Engineer: The target is a 14-3-3 domain-containing protein from malvids: MDIANAELAPTHPIRLGLALNFSVFYYEILNSPDRACSLAKQAFDDAIAELDTLGEESYKDSTLIMQLLRDNLTLWTSDMQDDAADEEIKEESAPKPAEEQQ

The starting nanobody, numbered sequentially along the chain, is: QVQLVESGGGLVRTGGSLRLSCAASGSSSSYGITKWYRQAPGLQREWIATILNPDLIVYASSVEGRFTGSRENEETVYLYLNNLEPEDTAVYYCEVIIPGEGRSYWGQGTQVTVSS

Predicted complex (target, then binder):
């Protein structure tokens, strides 16, 4: 993990893929959604900051993995329902189903 | 060689909407990454959105929920500006980054003016 971060750009598909795999492991296996979201968000944000390092031959893989990271973040933060920025529904003690399903 | 043309700016009242477009032309058929910026008079250029692909668009918090990006095709990207406020008055620019080139391309900008 630390070696991949030191050797590879944030946009590299191997680095992004490891971050994706570890974030899923935290979420699904360790039942640690906060850590899963933090790791996925950090990997996504680091890649966003260095998009000009995307290589011609790897950019499709890299952007696909970035999309997966963002999709997981969206799903995971919606599942936690404690995202205060989404706000009005949680105050009423009932999550709003279908607010943005698919 | 890539040439960019922004369009769609204009004068609109508070609460109004506009659709900006960034059209790229050139012999490259590669899908470019498009960023949107704006610059109000006397202020620094502000990043507002990045469109990496049709399903992955990132917004600055100042515009999230009001502005929506979309990709029409390989050459054209739109930015929908909704619920405009006078503070949104600026020249809006697109920047296209072609992966592997290590440089980006800019348009000349399109003026958006929001009146009270």
């Amino acid at each position: 993990m630390d070696i991949a971060n030191a050797e590879l750009a944030p946009t590299h598909p191997i680095r992004l893929g490891l971050a994706l795999n570890f974030s899923v492991f935290y979420y699904e296996i360790l039942n640690s959604p906060d850590r899963a979201c933090s790791l996925a968000k950090q990997a996504f944000d680091d890649a966003i900051a260095e998009l000009d390092t995307l290589g011609e031959e790897s950019y499709k893989d890299s952007t696909l993995i970035m999309q997966l990271l963002r999709d997981n973040l969206t799903l995971w933060t919606s599942d936690m329902q404690d995202d205060a920025a989404d706000e009005e529904i949680k105050e009423e003690s009932a999550p709003k189903p279908a607010e943005e399903q698919q | 060689q890539v040439q960019l043309v922004e369009s769609g700016g204009g004068l609109v009242r508070t609460g109004g909407s506009l659709r900006l477009s960034c059209a790229a032309s050139g012999s490259s058929s590669s899908y470019g990454i498009t960023k949107w910026y704006r610059q109000a008079p006397g202020l620094q250029r502000e990043w507002i959105a990045t469109i990496l692909n049709p399903d992955l668009i990132v917004y600055a918090s100042s515009v999230e929920g009001r502005f929506t990006g979309s990709r029409e095709n390989e050459e054209t990207v739109y930015l929908y500006l909704n619920n405009l406020e006078p503070e949104d008055t600026a020249v809006y620019y697109c920047e296209v980054i072609i992966p592997g080139e290590g440089r980006s391309y800019w348009g000349q900008g399109t003026q958006v003016t929001v009146s009270s």

Analyst: Everything said here about structures and binding comes from computational prediction rather than measurement.

Engineer: What does D55K, in CDR2, do?

Analyst: The modelled interaction gets stronger. Asp55 hydrogen-bonds through its backbone to target Arg70, whereas Lys55 packs against target Gln67, perhaps helped by its longer reach. Binder Ile97 also gains contact with target Asp52. This candidate becomes the template.

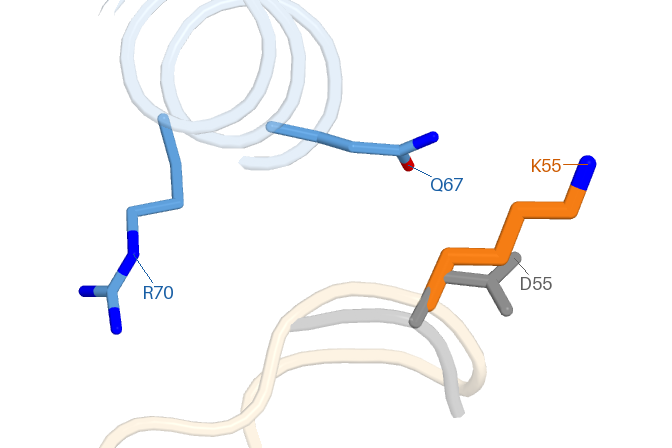
D55K near target Gln67 and Arg70, with the old side chain gray, the new one orange and target residues blue. Here and below, any dashes link polar atoms that lie close in one sampled model; the text counts only contacts that most of the models share.

Engineer: And P99R, in CDR3?

Analyst: Predicted affinity is far lower. Pro99 rests against target Leu54 and Tyr59, but with arginine no reliable complex emerges. A long, charged side chain may be a poor substitute for a compact ring that also restrains the loop.

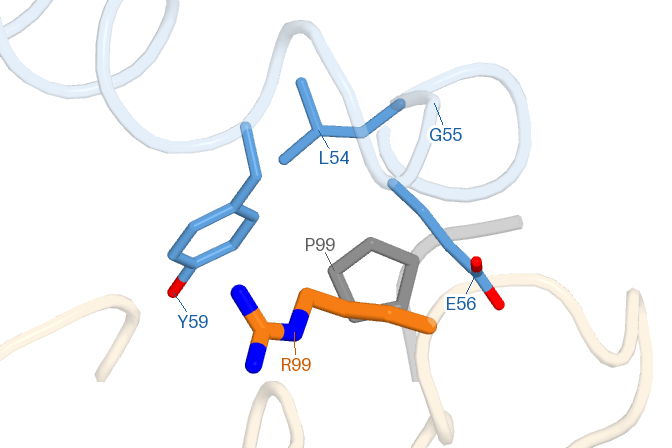
P99R with target Leu54, Gly55, Glu56 and Tyr59.

Engineer: How does L56F fare in CDR2?

Analyst: It is predicted to impair binding. Like leucine, phenylalanine contacts target Phe44, Met66, Gln67 and Arg70. However, binder Ile33, Leu52 and Lys55 lose contact with target Leu54, Ile48 and Gln67, respectively. The bulkier ring may nudge the binder out of place.

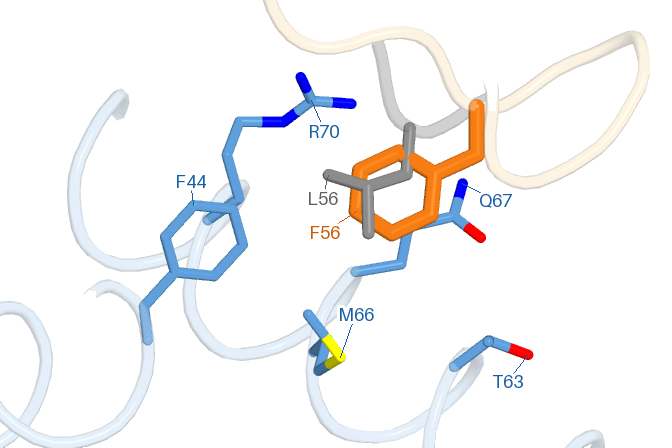
L56F among target Phe44, Met66, Gln67 and Arg70.

Engineer: What about V58I, further along that loop?

Analyst: Predicted affinity is essentially unchanged. Isoleucine keeps valine's contact with target Phe44 and also reaches target Ile48. The extra carbon fits this hydrophobic surface without a clear benefit, so the template keeps valine.

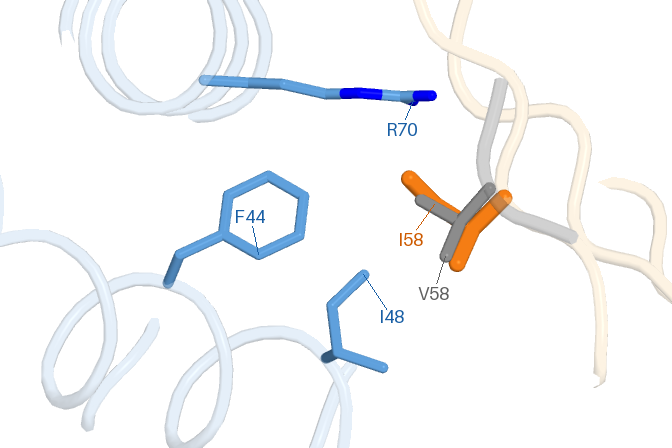
V58I beside target Phe44 and Ile48.

Engineer: What happens with P99Y?

Analyst: The modelled interaction gets much weaker. Proline's packing against target Leu54 and Tyr59 gives way to an uncertain binding arrangement. Tyrosine might seem a natural partner for Tyr59, but it is larger and lacks proline's backbone constraint.

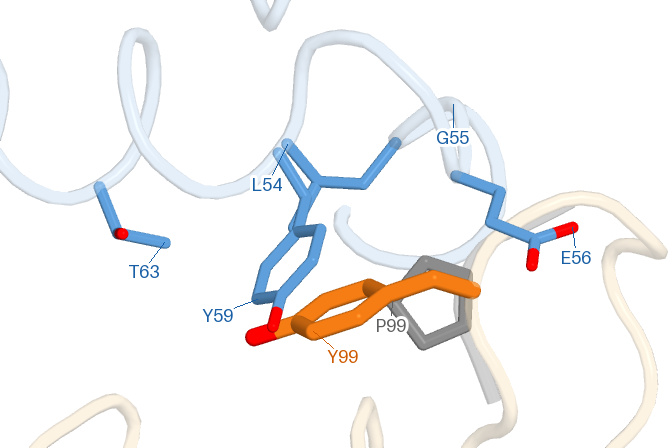
P99Y near target Leu54, Glu56 and Tyr59.

Engineer: In CDR1, what does Y31S do?

Analyst: It leaves predicted affinity about level. Tyr31 lies against target Tyr59, which serine only grazes, so that aromatic contact seems to contribute little in this template. Tyrosine stays.

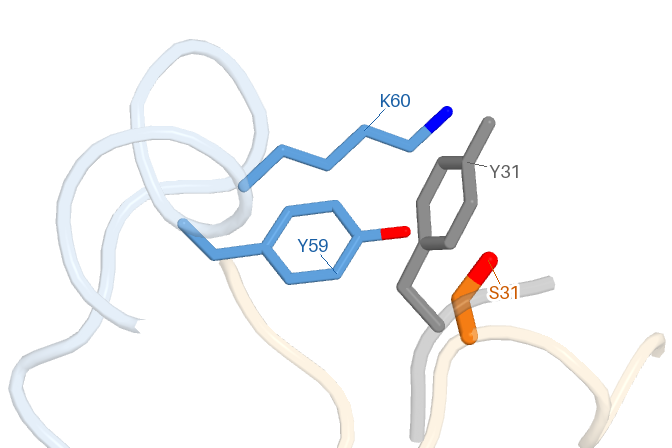
Y31S with target Tyr59 and Lys60.

Engineer: How about L56E?

Analyst: This mutation is predicted to impair binding severely. Leu56 sits among target Phe44, Met66, Gln67 and Arg70, and the glutamate candidate cannot be placed with confidence. Although Arg70 offers an opposite charge, burying a carboxylate beside Phe44 and Met66 is probably too costly.

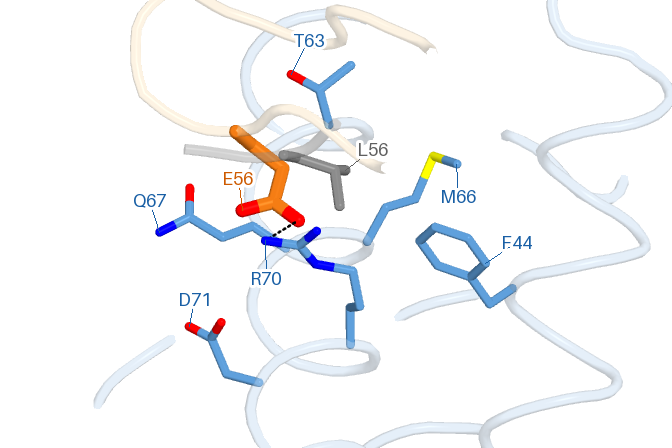
L56E among target Phe44, Met66, Arg70 and Asp71.

Engineer: What comes of G102M, in CDR3?

Analyst: Predicted affinity is much lower. Gly102 only brushes target Asp52, yet methionine leaves no dependable pose. So marginal a contact hardly explains this; the loop may need glycine's small size or flexibility.

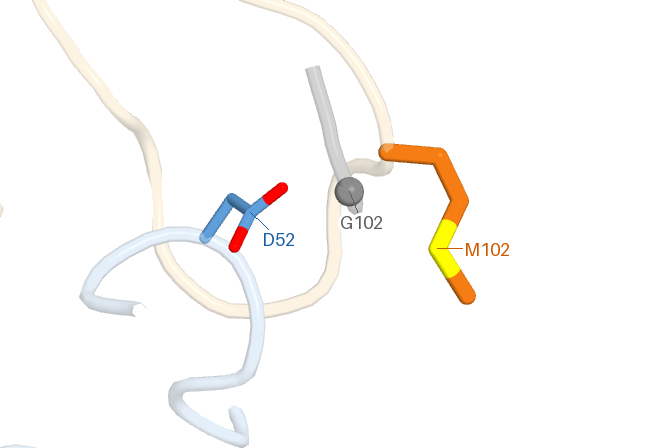
G102M, overlaid on the template's pose, near target Asp52.

Engineer: And G100I, in the same loop?

Analyst: The modelled interaction becomes far weaker. Gly100 forms a backbone-to-backbone hydrogen bond with target Leu54, while the isoleucine candidate has no convincing placement. A branched side chain could obstruct that close approach or disfavor the necessary backbone angles.

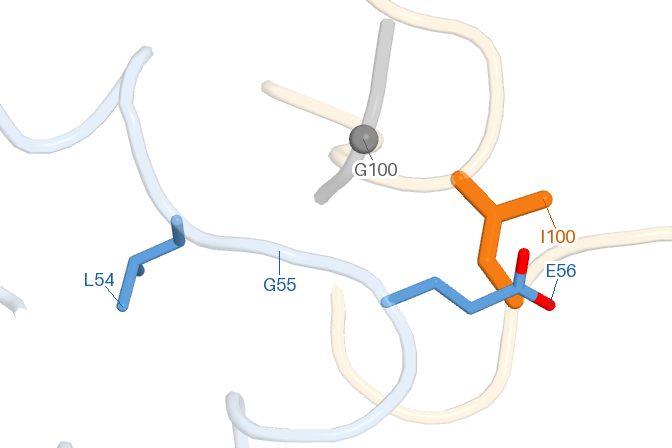
G100I, overlaid on the template's pose, with target Leu54, Gly55 and Glu56.

Engineer: What does P99L give?

Analyst: Far lower predicted affinity. Leucine is nonpolar like proline, but no credible complex replaces the one with Pro99 against target Leu54 and Tyr59. Together with arginine and tyrosine, this suggests that proline's shape and rigidity matter beyond hydrophobicity.

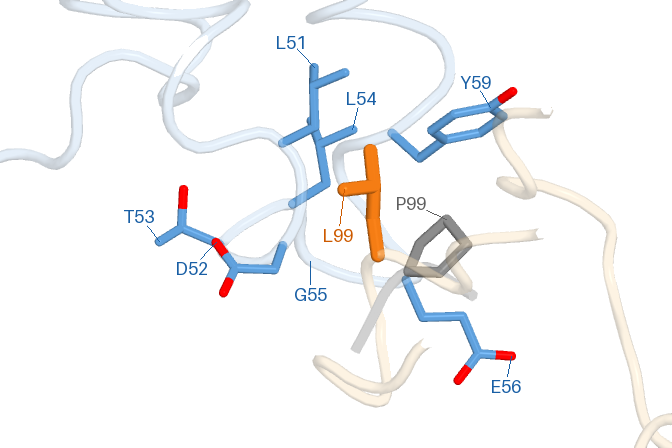
P99L, overlaid on the template's pose, near target Leu54, Glu56 and Tyr59.

Engineer: What about L52F/I97K, spanning CDR2 and CDR3?

Analyst: The pair is predicted to impair binding greatly. Binder Leu52 nestles against target Ile48, Leu51, Thr63 and Met66, and Ile97 against target Leu51 and Asp52. With both changed, the pose is unresolved. Crowding by phenylalanine or a charge beside Leu51 could be responsible, but the effects cannot be separated.

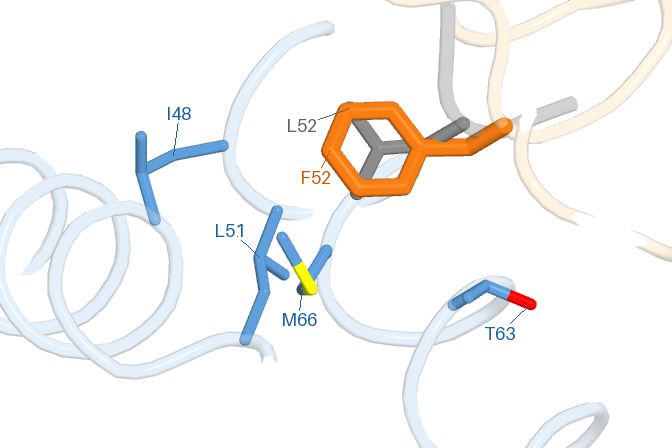
L52F, from L52F/I97K, among target Ile48, Leu51, Thr63 and Met66.

Engineer: And I97S by itself?

Analyst: Predicted affinity is higher, and this becomes the template. Serine gives up isoleucine's packing on target Leu51 and Asp52 and makes no lasting contact. Binder Ile33 also loses target Leu54, and binder Leu52 loses target Ile48 and Met66. These losses do not explain the gain, though a small polar residue may be easier to accommodate near Asp52.

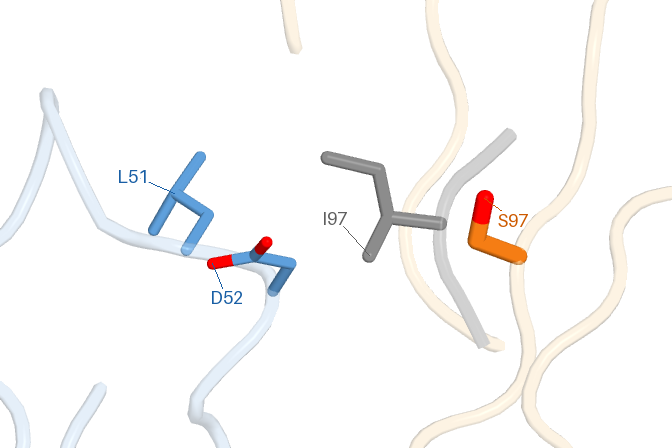
I97S beside target Leu51 and Asp52.

Engineer: How does T50V/L52V do, around CDR2?

Analyst: The modelled interaction gets a great deal weaker. Binder Thr50 skims target Leu51, and Leu52 packs against target Leu51 and Thr63; the double mutant has no trustworthy pose. Valine may be too short at 52, or the hydroxyl at 50 may matter. Neither mutation is isolated.

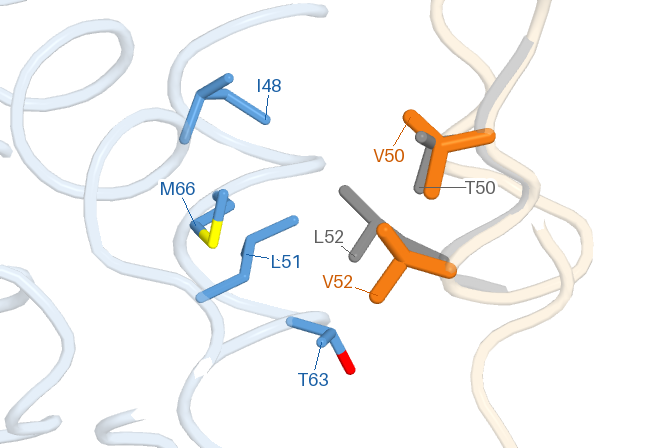
T50V/L52V, overlaid on the template's pose, with target Ile48, Leu51, Thr63 and Met66.

Engineer: What about G32R/P54E, in CDR1 and CDR2?

Analyst: Together they are predicted to improve binding greatly, and both enter the template. Neither Gly32 nor Pro54 has a steady target contact. Glu54 still has none, but Arg32's backbone hydrogen-bonds to target Tyr59. Binder Tyr31 gains target Glu56, and Ile33 gains target Leu54 and Tyr59, while binder Leu52 and Lys55 let go of target Thr63 and Gln67. Replacing a glycine and a proline may reshape the loops and seat CDR1 better, though neither mutation can be credited alone.

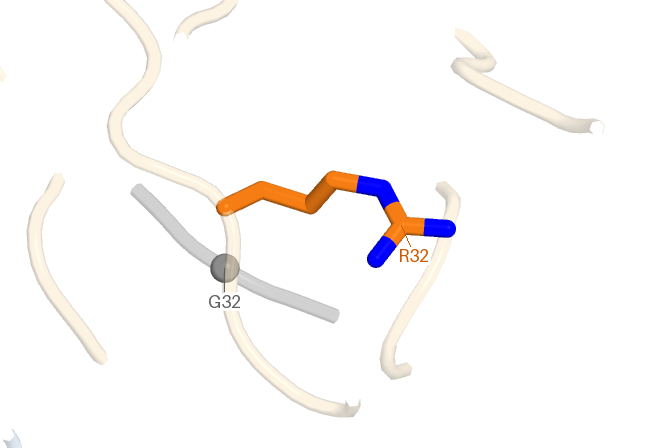
G32R, from G32R/P54E, with no target residue close enough to be drawn.

Engineer: What does Y31W/T50A do?

Analyst: Predicted affinity is much lower. Binder Tyr31 now rests on target Glu56 and Tyr59, with Thr50 at the fringe of target Leu51, and changing both leaves the placement uncertain. Tryptophan may be too bulky, or alanine may remove support for CDR2.

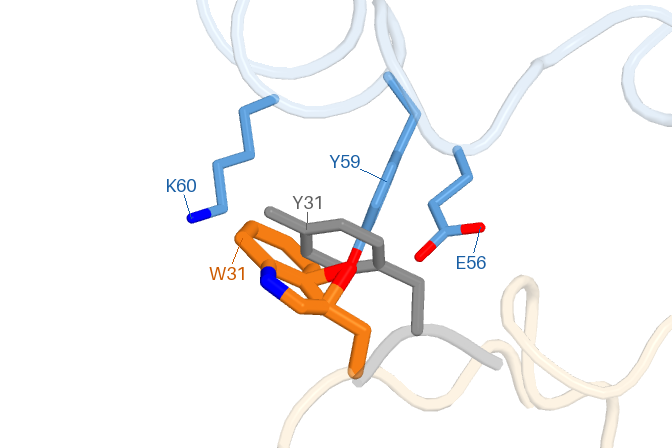
Y31W, from Y31W/T50A, near target Glu56, Tyr59 and Lys60.

Engineer: And Y31F alone?

Analyst: It makes the modelled interaction far weaker. The ring keeps target Tyr59 but trades Glu56 for Leu54. Binder Ser30 gains a hydrogen bond to Tyr59, while Arg32 loses its own, and Ile33 loses target Leu54 and Tyr59. Tyrosine's hydroxyl may help position CDR1 beside the acidic Glu56. Serine was tolerated in an earlier template, so this sensitivity may depend on the new loop arrangement.

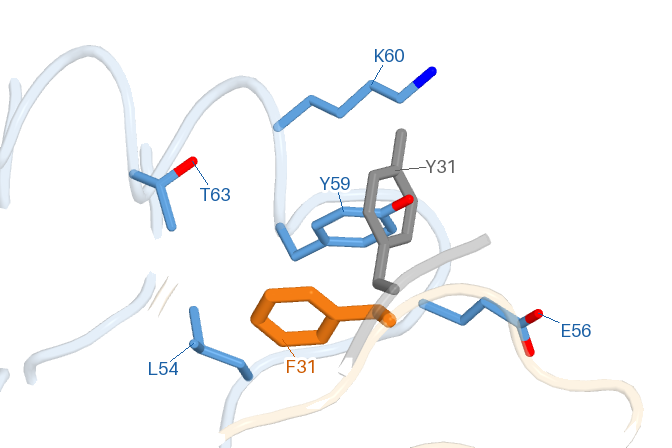
Y31F with target Leu54, Glu56 and Tyr59.

Engineer: What about S29T, also in CDR1?

Analyst: The mutation is predicted to impair binding. Ser29 hardly reaches target Glu56; threonine packs against it, but binder Tyr31 loses that contact. The added methyl group may displace a more useful partner.

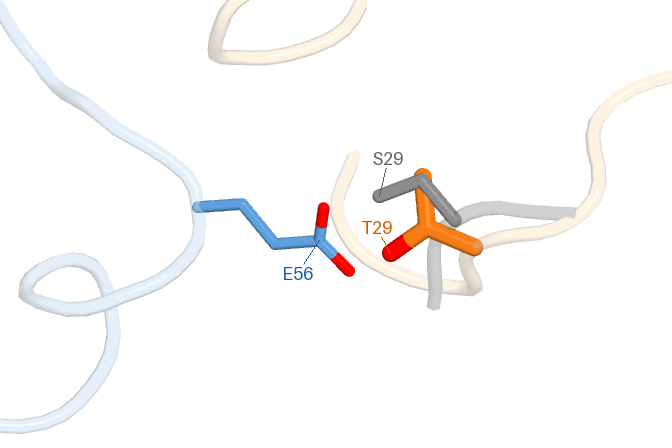
S29T beside target Glu56.

Engineer: How does P99R fare in this template?

Analyst: Predicted affinity is again far lower. Pro99 now lies against target Gly55, Glu56 and Tyr59. Arginine retains Glu56 and Tyr59 and hydrogen-bonds to the backbone of target Leu51 and Leu54. Binder Tyr31 gains target Lys60, while Ile33 loses target Leu54. The new bonds apparently cannot make up for proline's fit and rigidity.

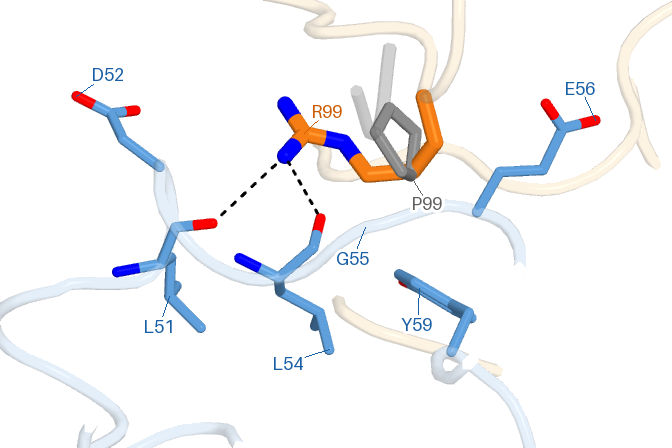
P99R near target Leu51, Leu54, Glu56 and Tyr59.

Engineer: And I33L/P99S, across CDR1 and CDR3?

Analyst: The modelled interaction gets much weaker. Binder Ile33 contacts target Leu51, Leu54 and Tyr59, and Pro99 contacts target Gly55, Glu56 and Tyr59. With leucine and serine, no reliable arrangement appears. Losing proline is a plausible cause given the other substitutions there, but altered branching at 33 could contribute.

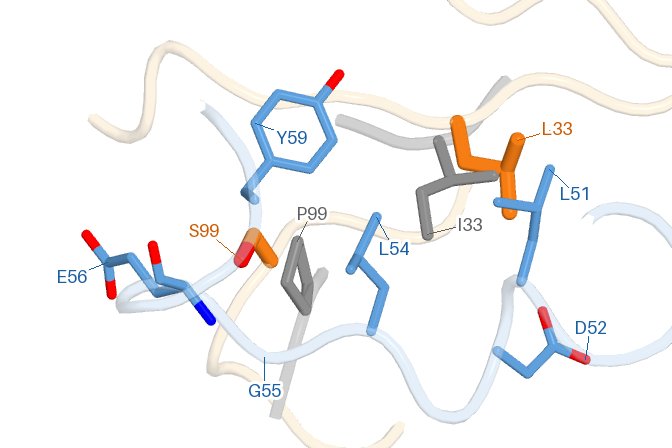
I33L/P99S with target Leu51, Leu54, Gly55, Glu56 and Tyr59.

Engineer: Which design is best overall?

Analyst: The template carrying G32R/P54E/D55K/I97S, with a confidently modelled interface and far higher predicted affinity than the start: QVQLVESGGGLVRTGGSLRLSCAASGSSSSYRITKWYRQAPGLQREWIATILNEKLIVYASSVEGRFTGSRENEETVYLYLNNLEPEDTAVYYCEVSIPGEGRSYWGQGTQVTVSS

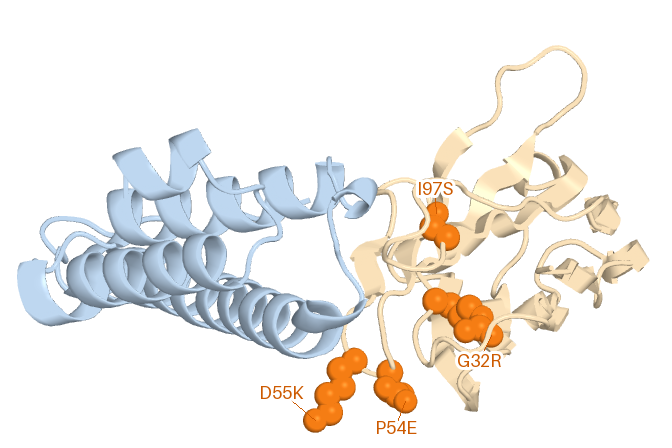
The final complex, with the target pale blue, the binder pale orange and side chains that differ from the start as orange spheres.

Engineer: What does this target want from a binder?

Analyst: The predictions favor a close fit around target Tyr59. Binder Tyr31, Ile33 and Pro99 pack against it, and the backbones of Arg32 and Leu52 hydrogen-bond to it. That points to tyrosine at 31, a branched hydrophobic residue at 33 and proline at 99.

Along the target's helices, they favor medium-sized aliphatic side chains: binder Leu52 against Leu51, Leu56 against Phe44, Thr63, Met66 and Gln67, and valine or isoleucine at 58 against Phe44. Polar contacts complete the interface, with binder Asn53 hydrogen-bonding to target Thr63 and Gln67, and the backbones of Lys55 and Ile57 to target Arg70.

They also prefer lysine at binder position 55, a small serine at 97, and Arg32 with Glu54 as a pair. They disfavor replacing Pro99, adding bulk at Gly100 or Gly102, putting phenylalanine or glutamate at 56, and removing Tyr31's hydroxyl or enlarging Ser29 in the final loop arrangement. An added contact is no guarantee of higher predicted affinity, especially when neighboring residues lose theirs.